A nanobody against alpha-ribazole phosphatase

The site on alpha-ribazole phosphatase from Pseudomonadota posed a mixed chemical problem: a pocket rich in arginine and histidine lay beside aromatic and aliphatic surfaces, so a binder faced both charged and oily groups. All structures here were generated by computer, and the effects on binding were predicted from them rather than measured.

Target sequence: MSGEFVQIDLLRHGEAEGGACYRGRTDDPLTVTGWQQMWGAVDGVVPWQGIVSSPLSRCTSFASALAERRTVPLQIDERLREMDFGDWEGRTAAELMATAPDDLTRFWQNPLHCSPPRGESLLSLRKRVLAAWNEIVDRQRPVLIVTHGGPIRVILNHVLGTPPERLMEINVPHAAMFSLRVSKNHVQMEMAG

Starting nanobody: EVQLVESGGGLVQAGDSLRLSCTASGRTISYIPVAWFRQAPGKEREFVSVIQRLTGYTDYADSVRGRFSISADSAKNTVYLQMNSLKPEDTAVYYCAVTLAVGDVEVTDPDSYIHWGQGTQVTVSS

Modelled complex:
């Protein structure tokens, strides 16, 4: 029992410059608050033998600092980057509802088969994130995954067995941490509460 | 499609309690962020509370923490805001709102929300 589970933690980056907009390829850095949020999230948590991070600077800046402080290896995995939001980059939901509501409404109604104009589909995001997740699980080593809201939603949706089209319904606040206990045949999410 | 209806507002005295309800139709709200915002006369709309049941996440504005509590009844597709120890400063129109948690959605920012209810008036007299 005890030798069969390892802990894999998922950490979303903290607050990024540029406000509460759709941000995928846009490589905004962490704010001062975002740094504080992420250091607070890892305070007192020390189980990891390594860190796997998205390549985007709002993730790698912190992941690199943490890896150096904890003296653990850091791996960058391109498949853990956020969904490419295409033409929506830099826009808020309120702005899109005001200027182009039909596009956002179609995406809301059918997120697996609609995508942001010139952006990435949720099916593409799901495929690449689960490929990375499965490789990490196969290593059976305790790691911290530093990534974004989209990839975390994909992983949690997968672990909870909810329909893929509902992955967008999972809230992942800035610097949220989700702890998963993983074995060869089983994954358990530790729920707050 | 998605429609949100708030109820439970009214005129009360300082120290009283009220319970607001937000009932959704057109989509189940069990797994998406559901938030309460309020707007007092002459002020901007401000965050009050948010719940998302899937992760057990709740949060509150500092001005209401300890006095208000948010909860949900998935069978009724309804979210509640229990407001205790009401103060005149709590006087506002209270709105519920929902969004999809996509990208860098900040659940305390009203600019992140897609669907809003019509609002319910809460008036607290001294």
């Amino acid at each position: 029992m005890s030798g069969e589970f390892v802990q894999i933690d998922l950490l979303r980056h903290g607050e990024a410059e540029g406000g509460a907009c759709y941000r995928g390829r846009t490589d905004d850095p962490l704010t001062v608050t975002g740094w504080q949020q992420m250091w607070g999230a890892v305070d007192g948590v020390v189980p990891w033998q390594g860190i796997v991070s998205s390549p985007l600077s709002r993730c790698t800046s912190f992941a690199s600092a943490l890896a150096e402080r904890r003296t653990v290896p850091l791996q960058i995995d391109e498949r853990l980057r956020e969904m490419d939001f295409g033409d929506w980059e830099g826009r808020t939901a309120a702005e899109l509802m005001a200027t182009a509501p039909d596009d956002l409404t179609r995406f809301w109604q059918n997120p697996l088969h609609c995508s942001p104009p010139r952006g990435e589909s949720l099916l593409s995001l799901r495929k690449r994130v689960l490929a990375a997740w499965n490789e990490i699980v196969d290593r059976q080593r305790p790691v911290l995954i530093v990534t974004h809201g989209g990839p975390i939603r994909v992983i949690l949706n997968h672990v909870l067995g909810t329909p893929p089209e509902r992955l967008m319904e999972i809230n992942v606040p800035h610097a949220a941490m989700f702890s998963l206990r993983v074995s060869k045949n089983h994954v358990q999410m530790e729920m707050a509460g | 499609e998605v429609q949100l209806v708030e109820s439970g507002g009214g005129l009360v005295q300082a120290g009283d309690s009220l319970r607001l309800s937000c009932t959704a139709s057109g989509r189940t709200i069990s797994y998406i962020p559901v938030a309460w915002f309020r707007q007092a006369p002459g002020k901007e709309r401000e965050f009050v509370s948010v719940i998302q049941r899937l992760t057990g996440y709740t949060d509150y504005a500092d001005s209401v923490r300890g006095r208000f509590s948010i909860s949900a009844d998935s069978a009724k597709n309804t979210v509640y805001l229990q407001m205790n120890s009401l103060k005149p400063e709590d006087t506002a129109v209270y709105y519920c709102a929902v969004t999809l948690a996509v990208g860098d959605v900040e659940v305390t920012d009203p600019d992140s929300y897609i669907h809003w209810g019509q609002g319910t008036q809460v008036t607290v007299s001294s």

Numbering runs sequentially along each chain, without an antibody scheme. In the starting model, binder Asp104 in CDR3 formed salt bridges with target Arg12 and Arg23, while several binder side chains gathered around target Trp108. Each variant was compared with the parent sequence, the best design up to that point.

The first variant changed binder Thr28 to Ser in CDR1 and Val102 to Pro in CDR3. Thr28 had no steady partner, whereas Val102 lay against target Phe85, Phe107 and Met168. Predicted affinity fell sharply, and no reliable binding arrangement emerged. Proline may have distorted the loop, although its effect was not isolated.

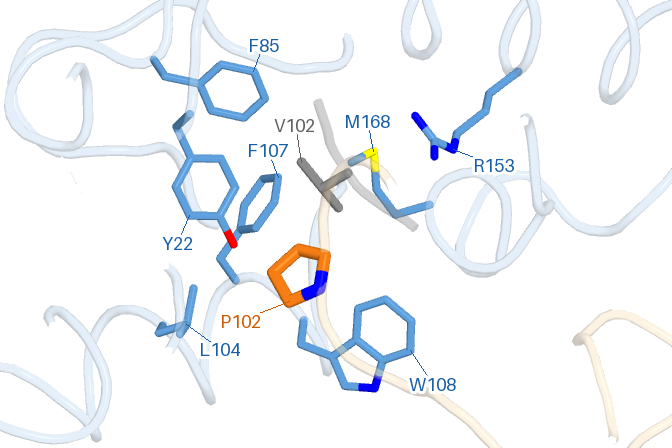
Binder Val102 to Pro, with the old side chain gray, the new one orange, and target residues including Phe85, Phe107 and Met168 blue. Each close-up shows one of several predicted models, with close polar atoms joined by dashes; a bond that most other predictions lack is treated as absent in the text.

Next came binder Ala101 to Trp, at a CDR3 position whose backbone hydrogen-bonded to target Arg153 and Met168. The modelled interaction got weaker. Those bonds survived and the indole met target Arg153, Ile170 and Asn171, so the contacts offered no clear explanation.

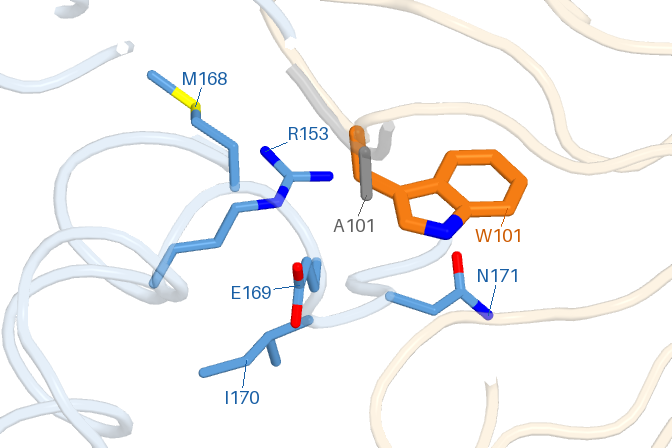
Binder Ala101 to Trp beside target Arg153, Ile170 and Asn171.

Binder Asp109 to His altered a CDR3 residue resting on target Ala20. The substitution was predicted to be neutral and was not kept. Histidine touched the same alanine, suggesting that negative charge mattered little there.

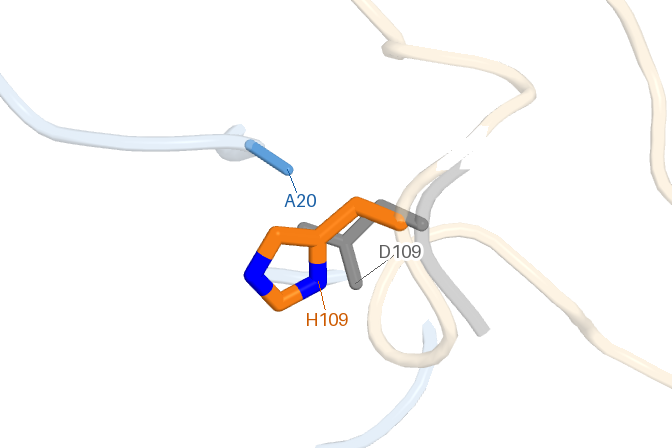
Binder Asp109 to His beside target Ala20.

Binder Leu100 to Tyr and Ile114 to Asp were made together in CDR3. Both original residues touched target Trp108; the leucine also reached target Met168, and the isoleucine target Met97 and Leu104. The variant was expected to be a much weaker binder and could not be placed with confidence. Burying a carboxylate among nonpolar groups was a plausible cost, but the larger tyrosine may have contributed.

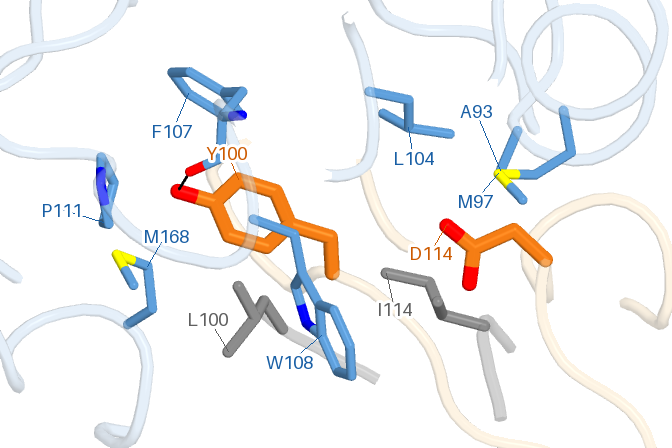
Binder Leu100 to Tyr and Ile114 to Asp among target Met97, Leu104, Trp108 and Met168.

In CDR1, binder Arg27 to Leu replaced a residue that lay against target Trp108 and hydrogen-bonded to its backbone. This was predicted to be severely damaging. The new geometry was uncertain, but leucine's inability to donate a side-chain hydrogen bond may have mattered.

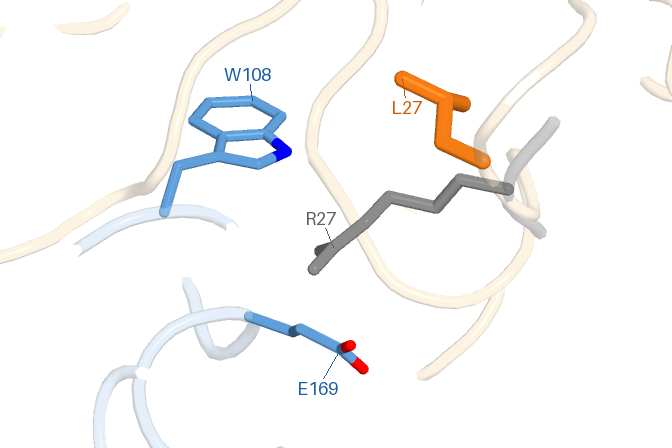
Binder Arg27 to Leu near target Trp108 and Glu169.

Binder Tyr31 to Val removed a CDR1 ring that contacted target Arg166 and Glu169. Predicted affinity hardly moved, and the parent sequence stood. Valine retained only the glutamate contact, so the ring appeared dispensable.

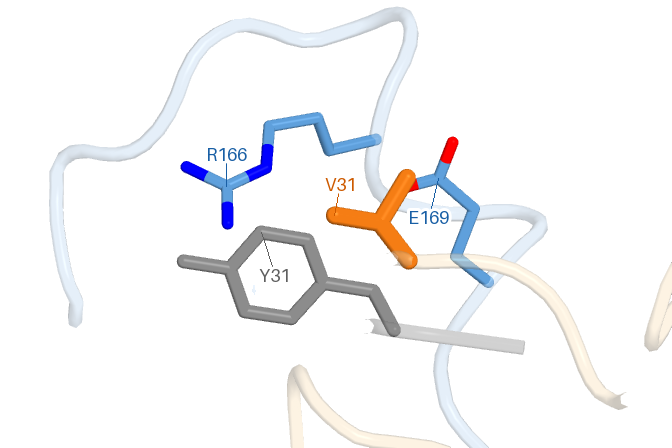
Binder Tyr31 to Val beside target Arg166 and Glu169.

Binder Glu106 to Thr shortened a CDR3 side chain that hydrogen-bonded to target His174. The change was predicted to be deleterious, and the model gave no dependable contacts. Threonine probably lacked the reach or charge suited to this basic pocket.

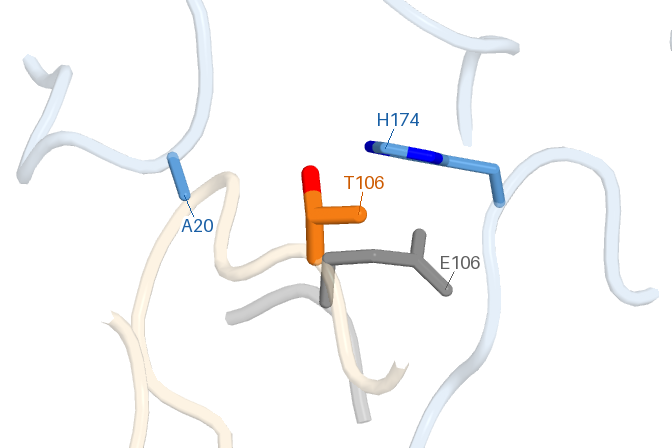
Binder Glu106 to Thr near target Ala20 and His174.

Another CDR3 variant combined binder Ala101 to Gln with His115 to Tyr. The alanine's backbone had bonded to target Arg153 and Met168, and the histidine had touched target Trp108. Predicted affinity rose, and this became the parent sequence. Gln101 hydrogen-bonded to target Asn171, while Tyr115 stayed against the tryptophan and bonded to target Thr105. Binder Asp104 also gained a salt bridge to target Arg58. The added polar contacts probably helped, though neither substitution could be credited alone.

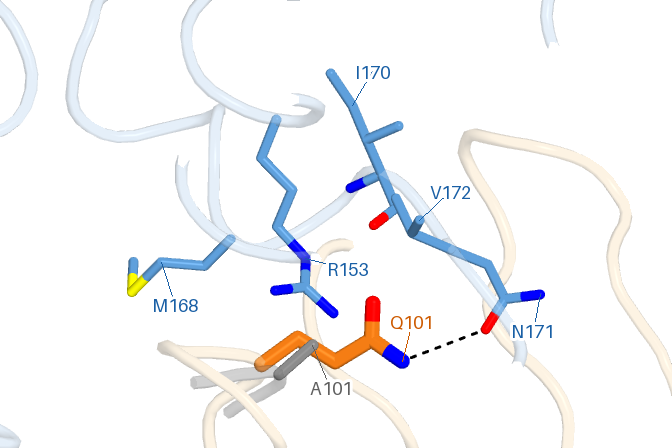
Binder Ala101 to Gln beside target Arg153, Met168 and Asn171.

Binder Gln101 to Pro was then paired with Ile114 to Leu. The glutamine had engaged target Arg153 and Asn171, and the isoleucine target Met97, Leu104 and Trp108. A weaker binder was expected. Both new residues kept those neighbours, but the hydrogen bond to target Asn171 disappeared, as did the salt bridge to target Arg58. Either these losses or leucine's different branching could have been responsible.

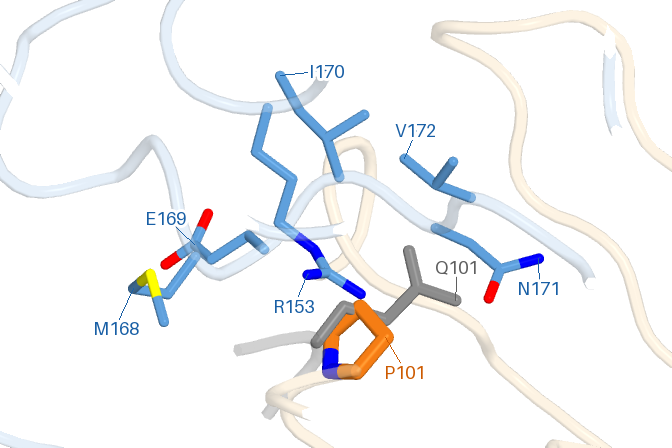
Binder Gln101 to Pro near target Arg153, Glu169 and Asn171.

In CDR2, binder Gln52 to Asn shortened a residue that bonded to the backbone of target Glu169 and touched target Asn171. The modelled interaction got stronger, and the substitution was carried forward. Asparagine preserved the hydrogen bond, while binder Val102 reached target Leu122 and binder Glu106 formed a salt bridge with target Arg12. The shorter amide may have let neighbouring loops settle more closely.

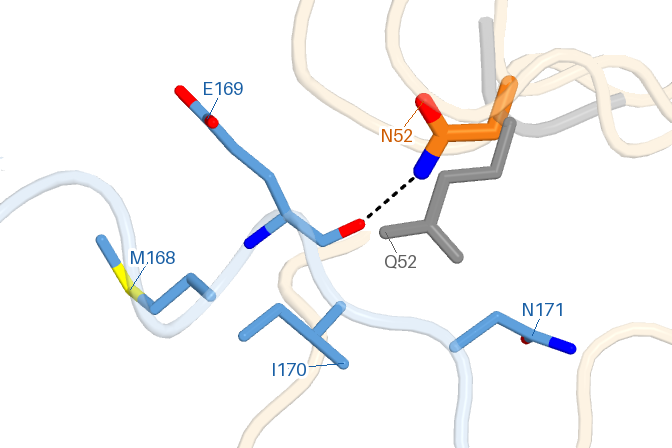
Binder Gln52 to Asn beside target Glu169 and Asn171.

Binder Ser112 to Met lengthened a CDR3 residue that only grazed target Ala20 and Ala93. This was predicted to be highly advantageous, and it entered the parent sequence. Methionine lay against target Ala20, Cys21, Tyr22 and Thr92, and binder Ile29 now met target Trp108. The flexible, nonpolar side chain apparently filled space that serine had left open.

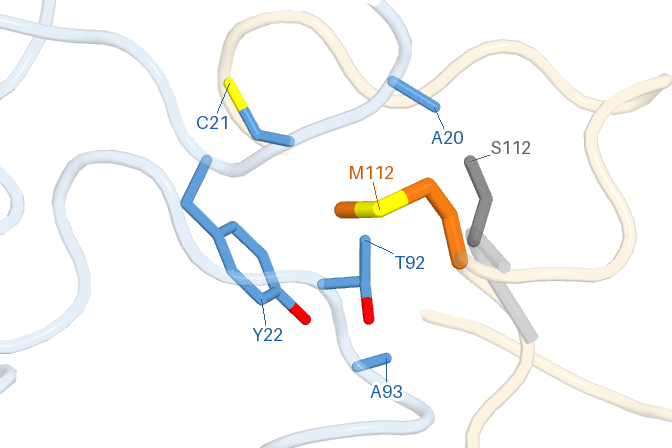
Binder Ser112 to Met among target Ala20, Cys21, Tyr22 and Thr92.

Binder Arg27 to Val was combined with Val98 to Met in CDR3. In this parent sequence, Arg27 touched target Gln109 and bonded through its own backbone to target Trp108, which Val98 also contacted. Predicted affinity fell. Met98 stayed on the tryptophan, but Val27 only brushed it and binder Ile29 lost contact. A loosened CDR1 would agree with the earlier leucine result, although the methionine could have shared the blame.

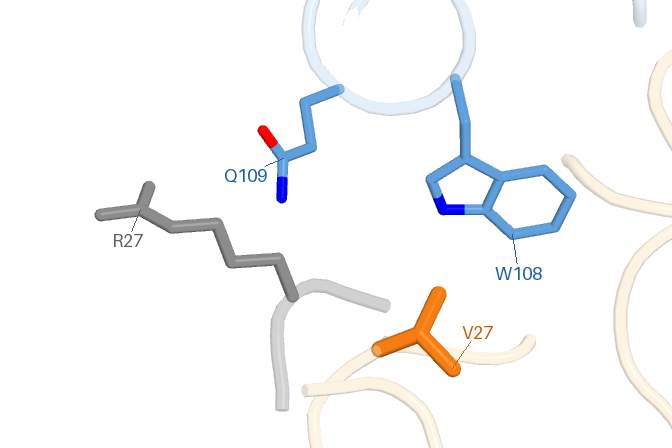
Binder Arg27 to Val beside target Trp108 and Gln109.

Binder Ile114 to Phe put a ring where isoleucine had met target Met97, Leu104 and Trp108. The modelled interaction became far weaker. Phenylalanine lost the methionine contact, and the binder's CDR1 gave up contacts too. This hydrophobic patch seemed to select for shape as well as nonpolar character.

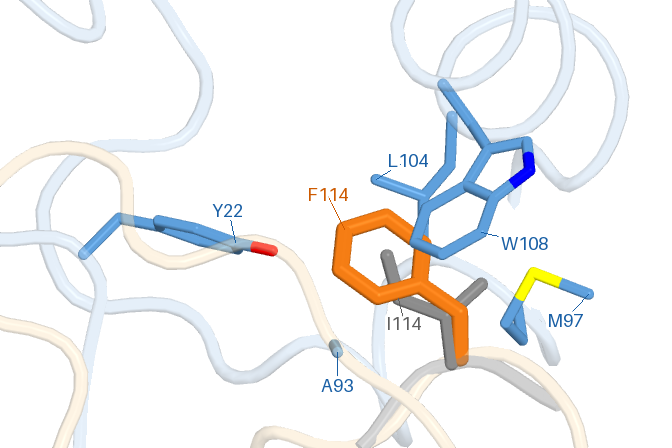
Binder Ile114 to Phe among target Met97, Leu104 and Trp108.

Binder Thr55 to Lys in CDR2 accompanied Asp111 to Met in CDR3. The threonine had touched target Glu169; the aspartate had touched target Thr92 and made backbone bonds with target Ala93 and Ala94. The pair was predicted to be deleterious. Lysine found no steady partner despite its complementary charge, while methionine preserved the backbone bonds. Lost CDR1 contacts may have contributed, but the two substitutions were not separated.

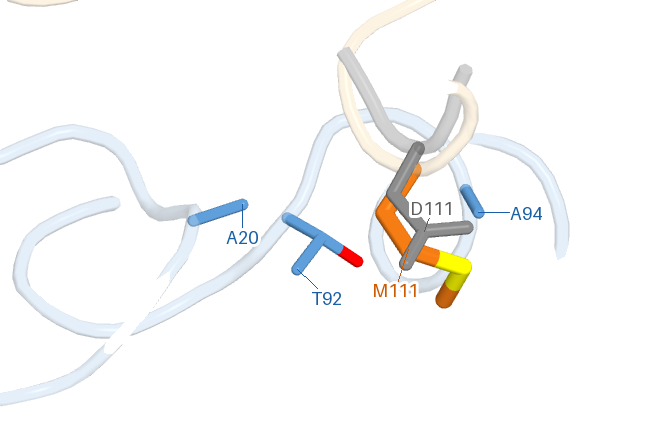
Binder Asp111 to Met near target Thr92 and Ala94.

Binder Ile29 to Phe enlarged a CDR1 residue lying against target Trp108. It was predicted to be tolerated, without a gain, and was not retained. The ring only skimmed the tryptophan, suggesting that this particular contact contributed little.

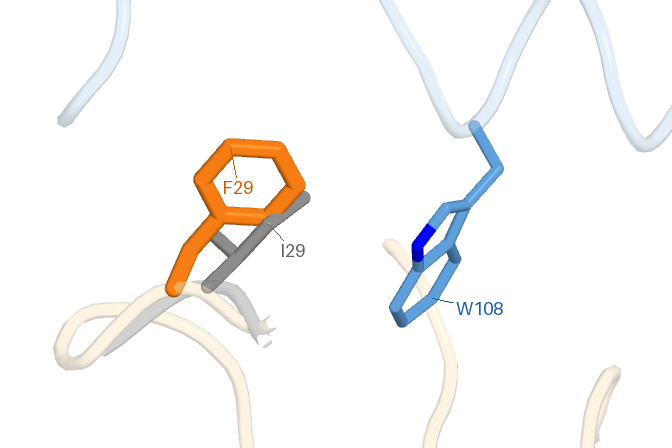
Binder Ile29 to Phe beside target Trp108.

Binder Met112 to Lys introduced a charge where methionine had contacted target Ala20, Cys21, Tyr22 and Thr92. Predicted affinity dropped steeply, and no trustworthy complex emerged. Since lysine is similarly long and flexible, methionine's advantage probably depended on its being nonpolar.

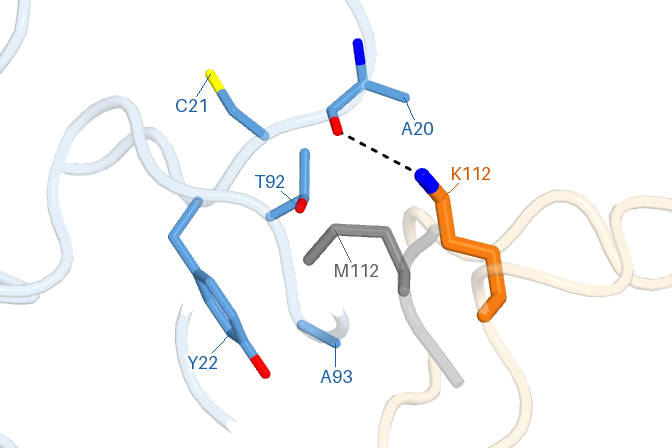
Binder Met112 to Lys among target Ala20, Cys21, Tyr22 and Thr92.

The best design overall carried Gln52 to Asn, Ala101 to Gln, Ser112 to Met and His115 to Tyr. Its interface was modelled with confidence, and it was expected to be a much stronger binder than the starting nanobody.

Final nanobody: EVQLVESGGGLVQAGDSLRLSCTASGRTISYIPVAWFRQAPGKEREFVSVINRLTGYTDYADSVRGRFSISADSAKNTVYLQMNSLKPEDTAVYYCAVTLQVGDVEVTDPDMYIYWGQGTQVTVSS

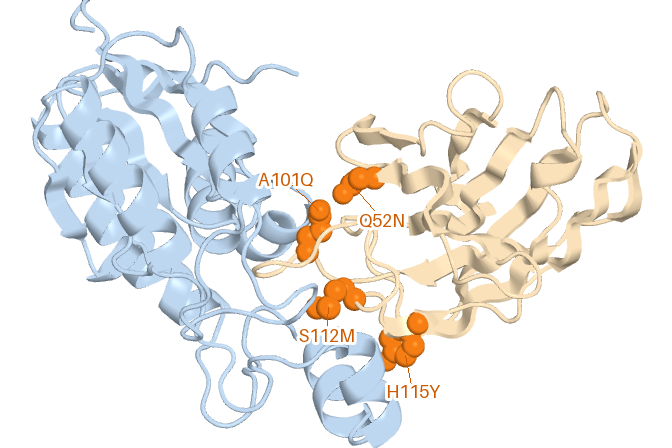
The final complex, with the target pale blue, the binder pale orange and the substituted side chains as orange spheres.

The predictions favored an interface carried mainly by CDR3. Acidic binder residues Asp104 and Glu106 faced the basic pocket, while binder Leu100, Val102, Met112 and Ile114 covered nonpolar surfaces, with the clearest evidence for methionine at 112 and isoleucine at 114. Around this core, they favored a binder with arginine at 27, a short amide at 52, and Gln101 together with Tyr115. Binder positions 29, 31 and 109 accepted the replacements tried. The changes to avoid were lysine at 112, a bulky ring at 101 or 114, an aliphatic residue at 27 and loss of the acid at 106, along with, on the weaker evidence of paired substitutions, proline at 101 or 102 and aspartate at 114.